A minibinder for an Acinetobacter DUF3828 domain-containing protein

The binder covered one helix of its target, a DUF3828 domain-containing protein from Acinetobacter, together with the edge of a neighbouring strand. The helix displayed arginines, acidic residues and a tyrosine, while the strand offered nonpolar side chains and backbone groups free for hydrogen bonding.

Target sequence: MKKYLGLFLLLSSTHASAQTMYCVQTSRDLISELYRDYPVQSTKDLAGASRQVLRQYFDSHLVQLLLREQKCAAKVHGQCNLDFNILSNSQDVADDVAIRVLAANEHQAKLKVGEQILNFKMRMENNCMRIQDIEYQEIGRLKQILSRK

Starting binder, 83 residues: QEEPEFDLNEALAIFAVLRRAFAELSREDISVEEKAERLFEVGREAARRRAGDDPEQYPLYYYYALREYRELARDGFGLEVAQ

The two are predicted to dock like this:
């Protein structure tokens, strides 16, 4: 018995309801997808992404707050409440930012992003893992920041 | 239950290797089965290289390589990968 067993493991078809592409089951996996898709050294703007993209990572309440922020920024032709990258708590694009996952469970993912501590509050929504809030070391929670006038 | 600390940059490096290989394979005139087989091997090798001489790291890096491979095979090649 040779190499064919490895191939079949890779190509095993399943008709079982495979999870949808938008449904990650653990905090660690969601965080890894988030930073894969929106690297901190990238100019991609997660906070300005479409509702469809935002719903892949954030719970429905936080999505509504982020969309409200987008409308506010558009109205004032600039910044409203957010003037930093929500995934790094930084205003600048930095190279070689170290990202460590310090703790991850069904309720939180605590990260060190460079010198910044980010505590992602996690919850299951419609059987998919979602970010409920982000707590930043010295400036408080994202939901509070987004709720300012 | 707390999971051990890990360097997310290592997982991101593995993802980047796989995504680059996926793009290259997508341009080749070979079957999707062969593309998936080659992509799997790229991911396994990336995990091995990131683990280096520390065999305790390989299962973690292999897990992330396999997860990224499954997503790319499904979304890019139309294959459903078990598990």

The binder's N-terminal loop and the beginning of helix 1 followed the target from Val97 to Ala103. Binder helices 1 and 3 faced the target helix between Arg28 and Arg36. All structures, and all judgements of whether binding rose, fell or held steady, came from computation rather than measurement. Each mutant was made from the baseline, meaning the best design up to that point, and compared with it.

1. E2L+R67S+A82K removed two charges from the interface. Binder Glu2 had rested on target Ala103, Arg67 had formed salt bridges with target Asp29 and Glu33, and Ala82 had no lasting contact. The mutant ranked far lower, and no reliable complex was predicted. Loss of the arginine's salt bridges was a plausible cause, though the three replacements were not separated.

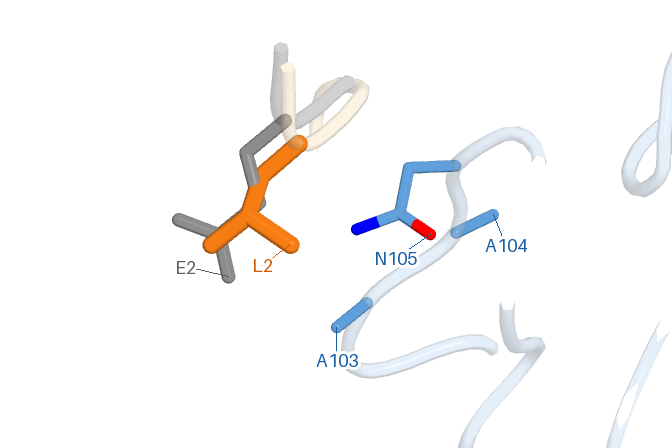
E2L beside target Ala103, Ala104 and Asn105, with the old side chain gray, the new one orange and target residues blue. Here and below, any dashes link polar atoms that lie close in one sampled model; some don't hold up in repeat predictions, and the text doesn't count them.

2. E2D+E3D+Q57K shortened two acidic side chains in the binder's loop and changed a helix 3 residue outside the interface. Glu2 had touched target Ala103, and Glu3 had paired with target Arg28. The mutant scored above the start and became the baseline. Both contacts survived, while Asp2 added a hydrogen bond to target Asn105, Asp3 a backbone hydrogen bond with target Ala104, and Asp7 a salt bridge with target Arg100. Shorter side chains may have let the loop lie closer to the strand.

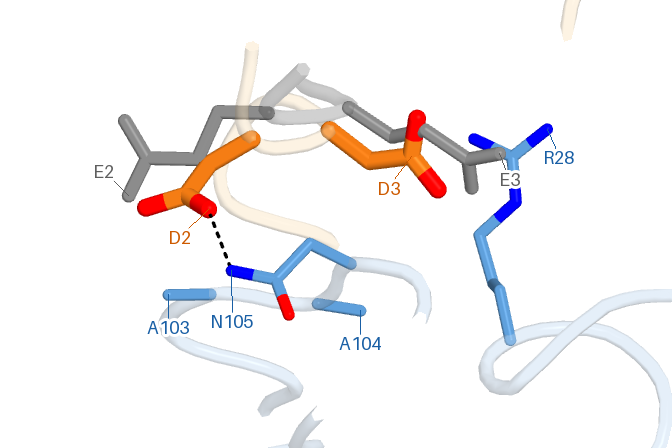
E2D and E3D with target Arg28, Ala103, Ala104 and Asn105.

3. D2E+F15M+L60Y altered binder Asp2, which had contacted target Ala103 and Asn105, Phe15, which had covered target Ser32 and Arg36, and Leu60, which had grazed target Arg28. The modelled interaction got weaker. Glu2 lacked the Asn105 hydrogen bond, Met15 reached only Arg36, and binder Asp7 lost its salt bridge. Tyr60 still only grazed Arg28, and packing gained elsewhere apparently did not offset the losses.

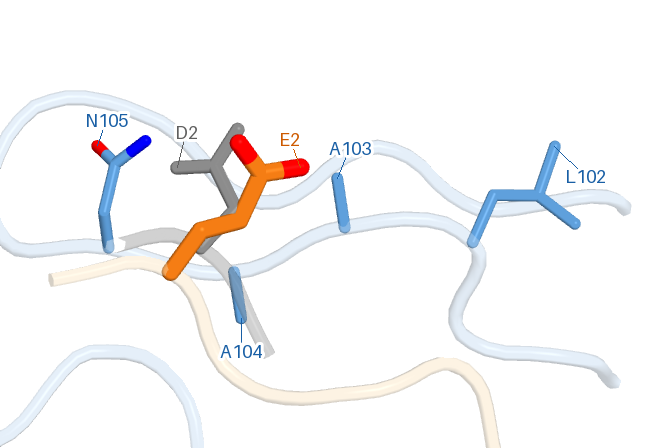
D2E alongside target Leu102 through Asn105.

4. Y64M replaced a helix 3 tyrosine that had leaned on target Arg28 and hydrogen-bonded to it. This replacement was expected to enhance affinity and was carried forward. Met64 only brushed target Arg28 and Ser32, but the binder shifted, bringing Leu60 and Tyr63 against Arg28 and Leu8 against target Val101. Binder Asp2 lost its packing on target Ala103, and Asp7 its salt bridge. The benefit probably came from how the neighbours settled once the tyrosine was gone.

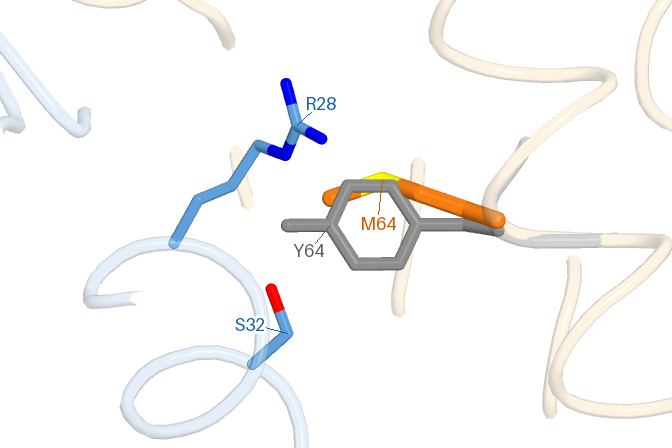
Y64M near target Arg28 and Ser32, with the old binder laid onto the new pose.

5. F15W+M64N+E68T changed three binder residues facing the target helix. Phe15 had lain against target Ser32 and Arg36, Met64 had lightly touched target Arg28 and Ser32, and Glu68 had paired with Arg36. The mutant scored far below the baseline and could not be placed with confidence. A bulkier ring, a polar residue at position 64 and a missing charge could each have contributed.

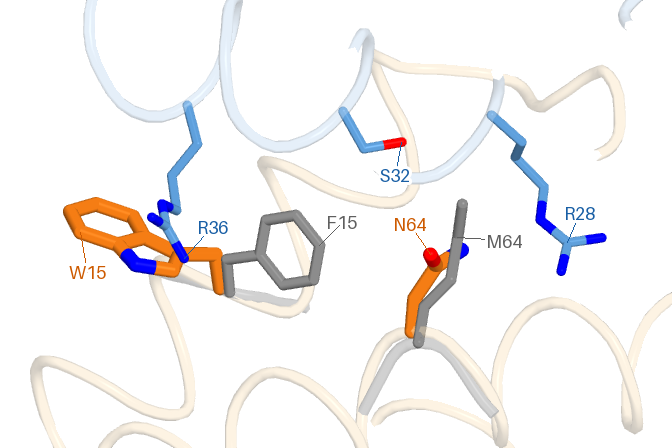
F15W and M64N, overlaid on the earlier pose, with target Arg28, Ser32 and Arg36.

6. In E5P+L8I+E68G, the two binder glutamates being replaced had formed salt bridges with target Arg100 and Arg36, respectively. Leu8 had nestled among target Ser32, Tyr35, Ile99 and Val101, its backbone bonded to Ile99. Predicted binding became much weaker, leaving no trustworthy pose. Proline or the beta-branched isoleucine might have distorted the segment along the strand, and glycine tends to destabilize helices.

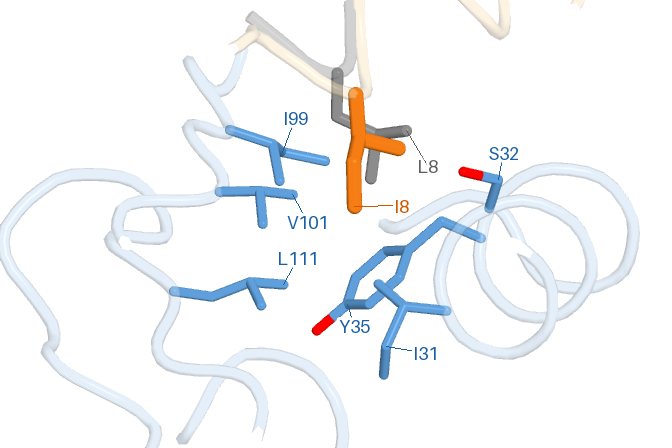
L8I, overlaid on the earlier pose, among target Ser32, Tyr35, Ile99 and Val101.

7. E5Q+F6I+E68K changed the same two glutamates along with binder Phe6, which had contacted target Arg28 and Val101 and shared a backbone hydrogen bond with the latter. The combination was expected to reduce affinity greatly. Its binding geometry was uncertain, but a lysine facing target Arg36 would be repelled, and isoleucine may have been too small to stand in for the ring.

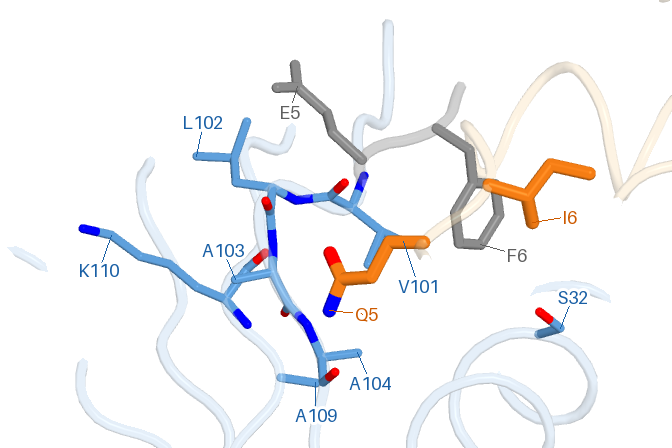
F6I and E5Q, overlaid on the earlier pose, near target Ser32, Val101 and Leu102.

8. N9T replaced a helix 1 asparagine that had hydrogen-bonded to the backbone of target Val97 and Ile99 and touched Ala98. The mutant ranked about level with the baseline and was not adopted. Thr9 bonded only to Ile99, through both backbone and side chain, while binder Asp7 regained target Arg100 and binder Glu37 met target Tyr4. Gains and losses seemed to cancel.

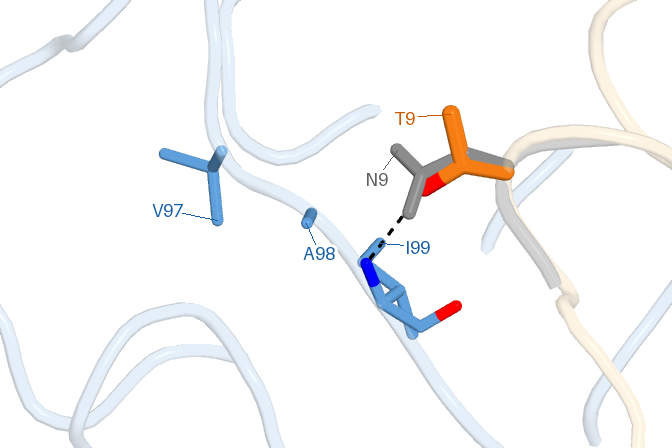
N9T beside target Val97, Ala98 and Ile99, with the old binder laid onto the new pose.

9. N9T+L79V+E80V combined the same replacement of the strand-bound Asn9 with two in the binder's C-terminal loop, where neither residue had a steady partner. The ranking hardly moved, and the baseline stayed. Thr9 again bonded to target Ile99, and the Asp7 salt bridge returned. Val80 skimmed target Thr14 and His15, probably too lightly to matter.

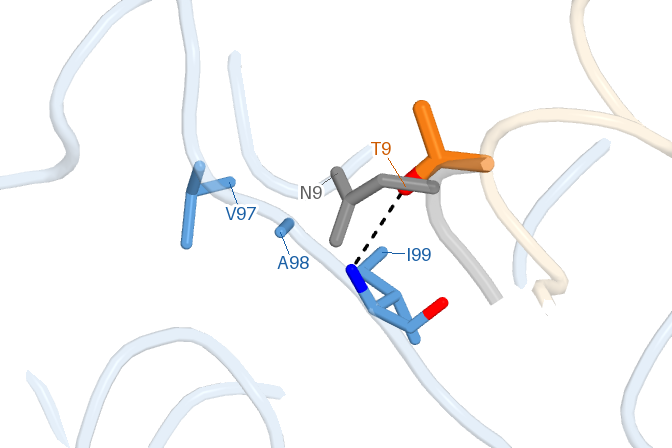
N9T with target Val97, Ala98 and Ile99.

10. E5D+F6L+L12G shrank three binder side chains. Glu5 had contacted target Arg100 and Leu102, Phe6 had spanned target Arg28 and Val101, and Leu12 had sat against target Tyr35 and Arg36. This mutant ranked far lower, with no dependable placement on the target. Lost nonpolar packing was a likely reason, and glycine may also have loosened helix 1.

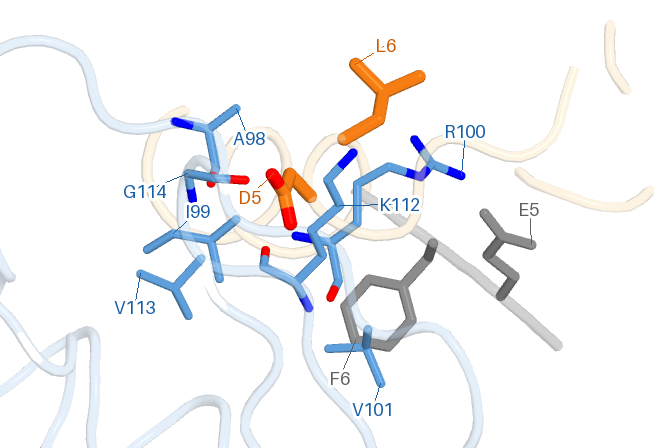
E5D and F6L, overlaid on the earlier pose, near target Ile99, Arg100 and Val101.

11. L8W+L12A+E71R changed both binder leucines that had touched target Tyr35, plus Glu71, which had paired with target Arg36 while lying near target Glu33. The modelled interaction got far weaker, and no convincing complex emerged. Tryptophan may have overfilled the space between helix and strand, alanine may have left a gap, and arginine could have repelled Arg36.

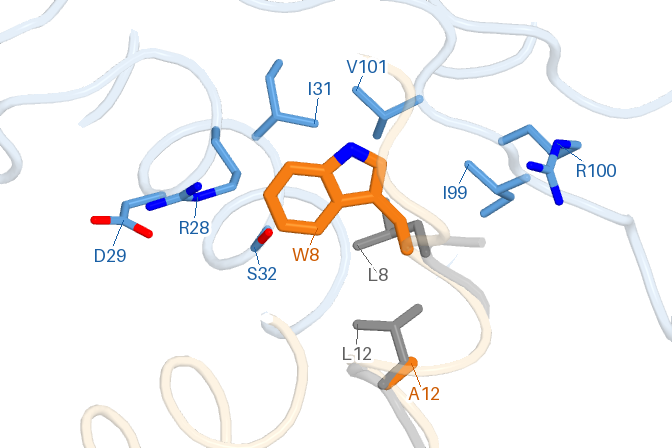
L8W and L12A, overlaid on the earlier pose, near target Ile31, Ser32, Ile99 and Val101.

12. L79V alone trimmed a binder loop residue that had no lasting target contact. Predicted affinity was essentially unchanged, so the baseline was retained. Although the pose shifted, Val79 also found no partner, consistent with a position outside the interface.

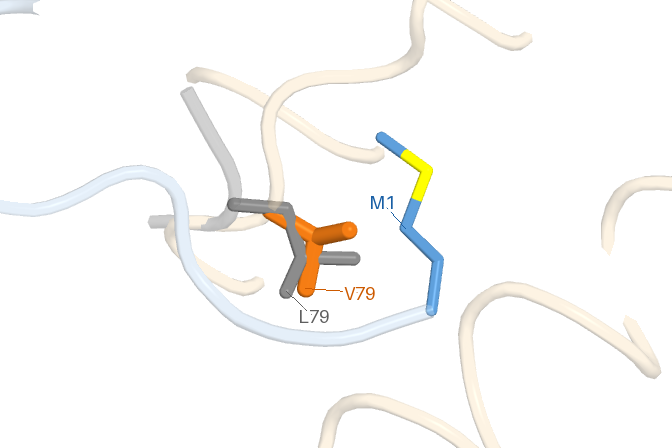
L79V and target Met1, with the old binder laid onto the new pose.

13. A36V+M64F+Y69N involved one interface residue, binder Met64, which had brushed target Arg28 and Ser32. Ala36 in helix 2 and Tyr69 in helix 3 had no steady contacts. The mutant ranked higher and became the baseline. Phe64 lay against Arg28, and binder Asp3 gained packing on target Ala104. A ring without a hydroxyl plausibly suited the arginine's long side chain, although Val36 and Asn69, still off the interface, could have acted through the binder's fold.

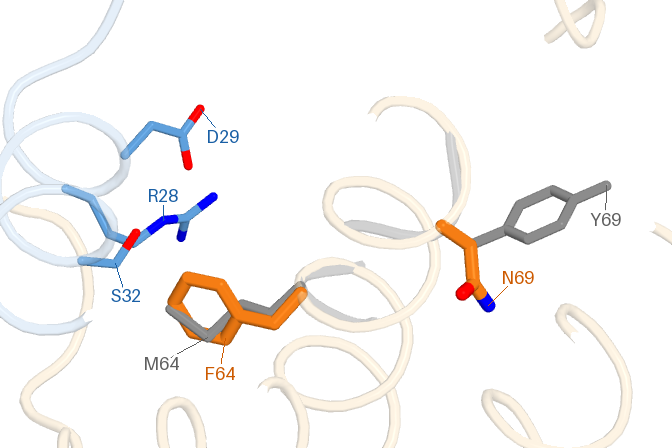
M64F and Y69N with target Arg28, Asp29 and Ser32, the old binder laid onto the new pose.

14. N9T+R44E+E80V replaced binder Asn9, still bonded to the backbone of target Val97 and Ile99, and two residues without steady contacts, Arg44 in helix 2 and Glu80. It scored far below the baseline. Thr9 held Ile99, but the binder moved, and its Phe15, Arg19 and Leu60 lost their packing on target Ser32, Arg36 and Arg28, respectively. A looser hold on the target helix may explain the drop, but the contacts did not reveal what caused the movement.

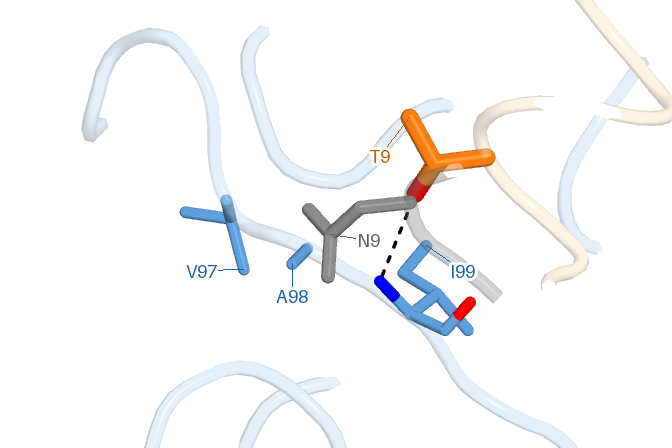
N9T next to target Val97, Ala98 and Ile99.

15. F64Y+E71R+V81A altered binder Phe64, which had rested on target Arg28, Glu71, a salt-bridge partner of target Arg36, and the uninvolved Val81. A large reduction in affinity was predicted. Tyr64 hydrogen-bonded to target Arg28 and Asp29, while Arg71 put a positive charge beside Arg36. In the shifted pose, binder Leu8, Arg19 and Leu60 lost packing on target Val101, Arg36 and Arg28, respectively. Both repulsion and the added hydroxyl may have unseated the binder.

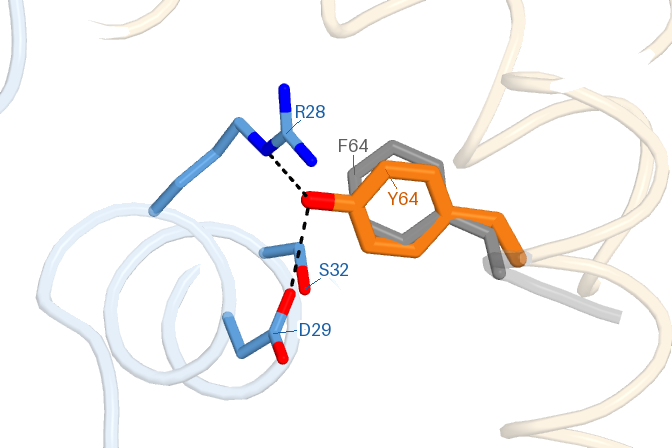
F64Y with target Arg28, Asp29 and Ser32.

16. D3E+F64Y+N69Y restored three starting residues. Binder Asp3 had engaged target Arg28 and Ala104, Phe64 had touched Arg28, and Asn69 had no partner. The modelled interaction became much weaker. Glu3 kept the salt bridge but lost the backbone bond to Ala104. Tyr64 hydrogen-bonded to Arg28, and again binder Leu60 left that arginine and Leu8 left target Val101. This reversed gains seen in mutant 4, suggesting that the hydroxyl's bond came at the expense of nearby packing.

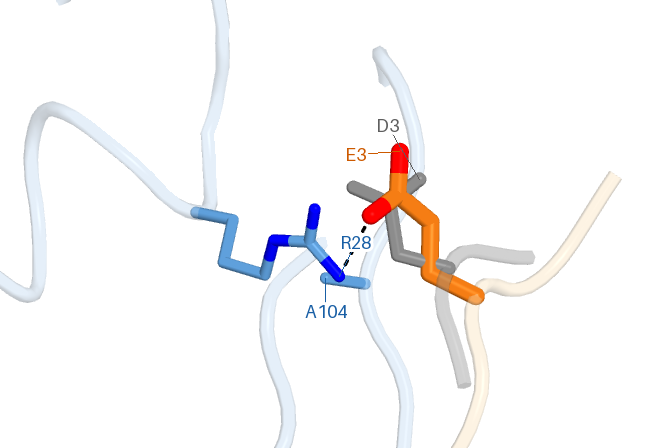
D3E with target Arg28 and Ala104.

17. R44E by itself reversed the charge of a helix 2 residue that had no steady target contact. The mutant scored on a par with the baseline and was not kept. Glu44 formed a salt bridge with target Lys3, outside the main site, to no evident benefit. This replacement alone therefore did not account for mutant 14.

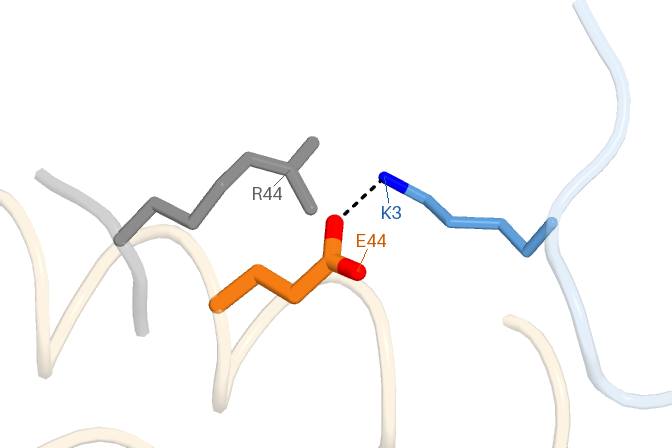
R44E with target Lys3.

18. L12A cut back the helix 1 leucine that had lain against target Tyr35 and Arg36. The mutant ranked far lower, and its position on the target could not be predicted reliably. Because alanine suits helices well, the likeliest cause was the missing nonpolar bulk. The same loss could have been enough to explain mutants 10 and 11.

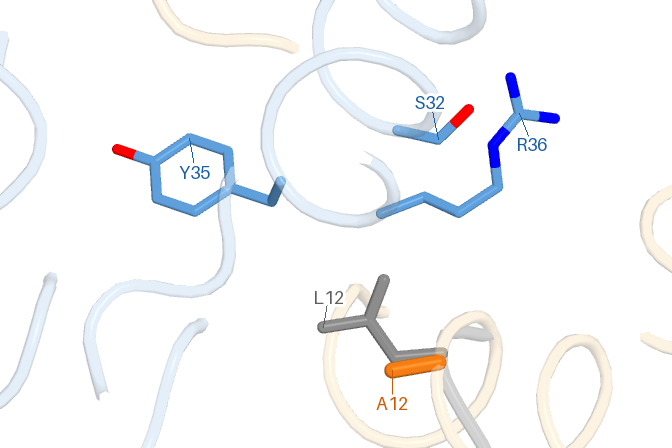
L12A, overlaid on the earlier pose, with target Ser32, Tyr35 and Arg36.

The best design overall was mutant 13, which carried E2D+E3D+A36V+Q57K+Y64F+Y69N relative to the start. It ranked far higher than the starting binder, and its interface was predicted with confidence.

Final sequence: QDDPEFDLNEALAIFAVLRRAFAELSREDISVEEKVERLFEVGREAARRRAGDDPEKYPLYYYFALRENRELARDGFGLEVAQ

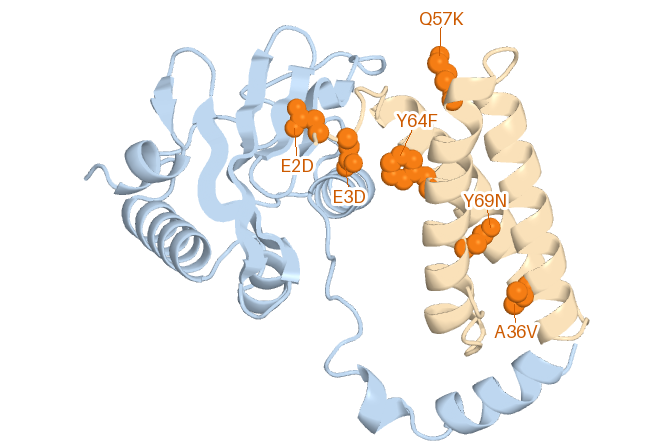
The whole final complex, with the target pale blue, the binder pale orange and side chains that differ from the start as orange spheres.

Along the target strand, the predictions favored a closely fitting binder segment, with backbone hydrogen bonds from binder positions 3, 6 and 8 to target Ala104, Val101 and Ile99. Short acidic residues at 2 and 3 accompanied the higher rankings, and Glu5 paired with target Arg100. Phe6 and Leu8 supplied nonpolar packing, though they were only ever replaced in combinations. Asparagine was the safer choice at 9, where threonine brought no gain.

On the target helix, the clearest predicted preferences were for leucine's bulk at binder position 12, against target Tyr35 and Arg36, and for a nonpolar residue at 64, phenylalanine or methionine, beside target Arg28. Binder Phe15, Leu60 and Tyr63 extended that packing. Complementary charges completed it, with binder Arg67 facing target Asp29 and Glu33, and binder Glu68 and Glu71 facing Arg36.

The predictions argued against a small residue at 12, tyrosine at 64 and, on the evidence of combined replacements, positive charge at 68 or 71. Extra hydrogen bonds or peripheral salt bridges did not reliably improve modelled binding, and the favored designs kept their packing on both the helix and the strand.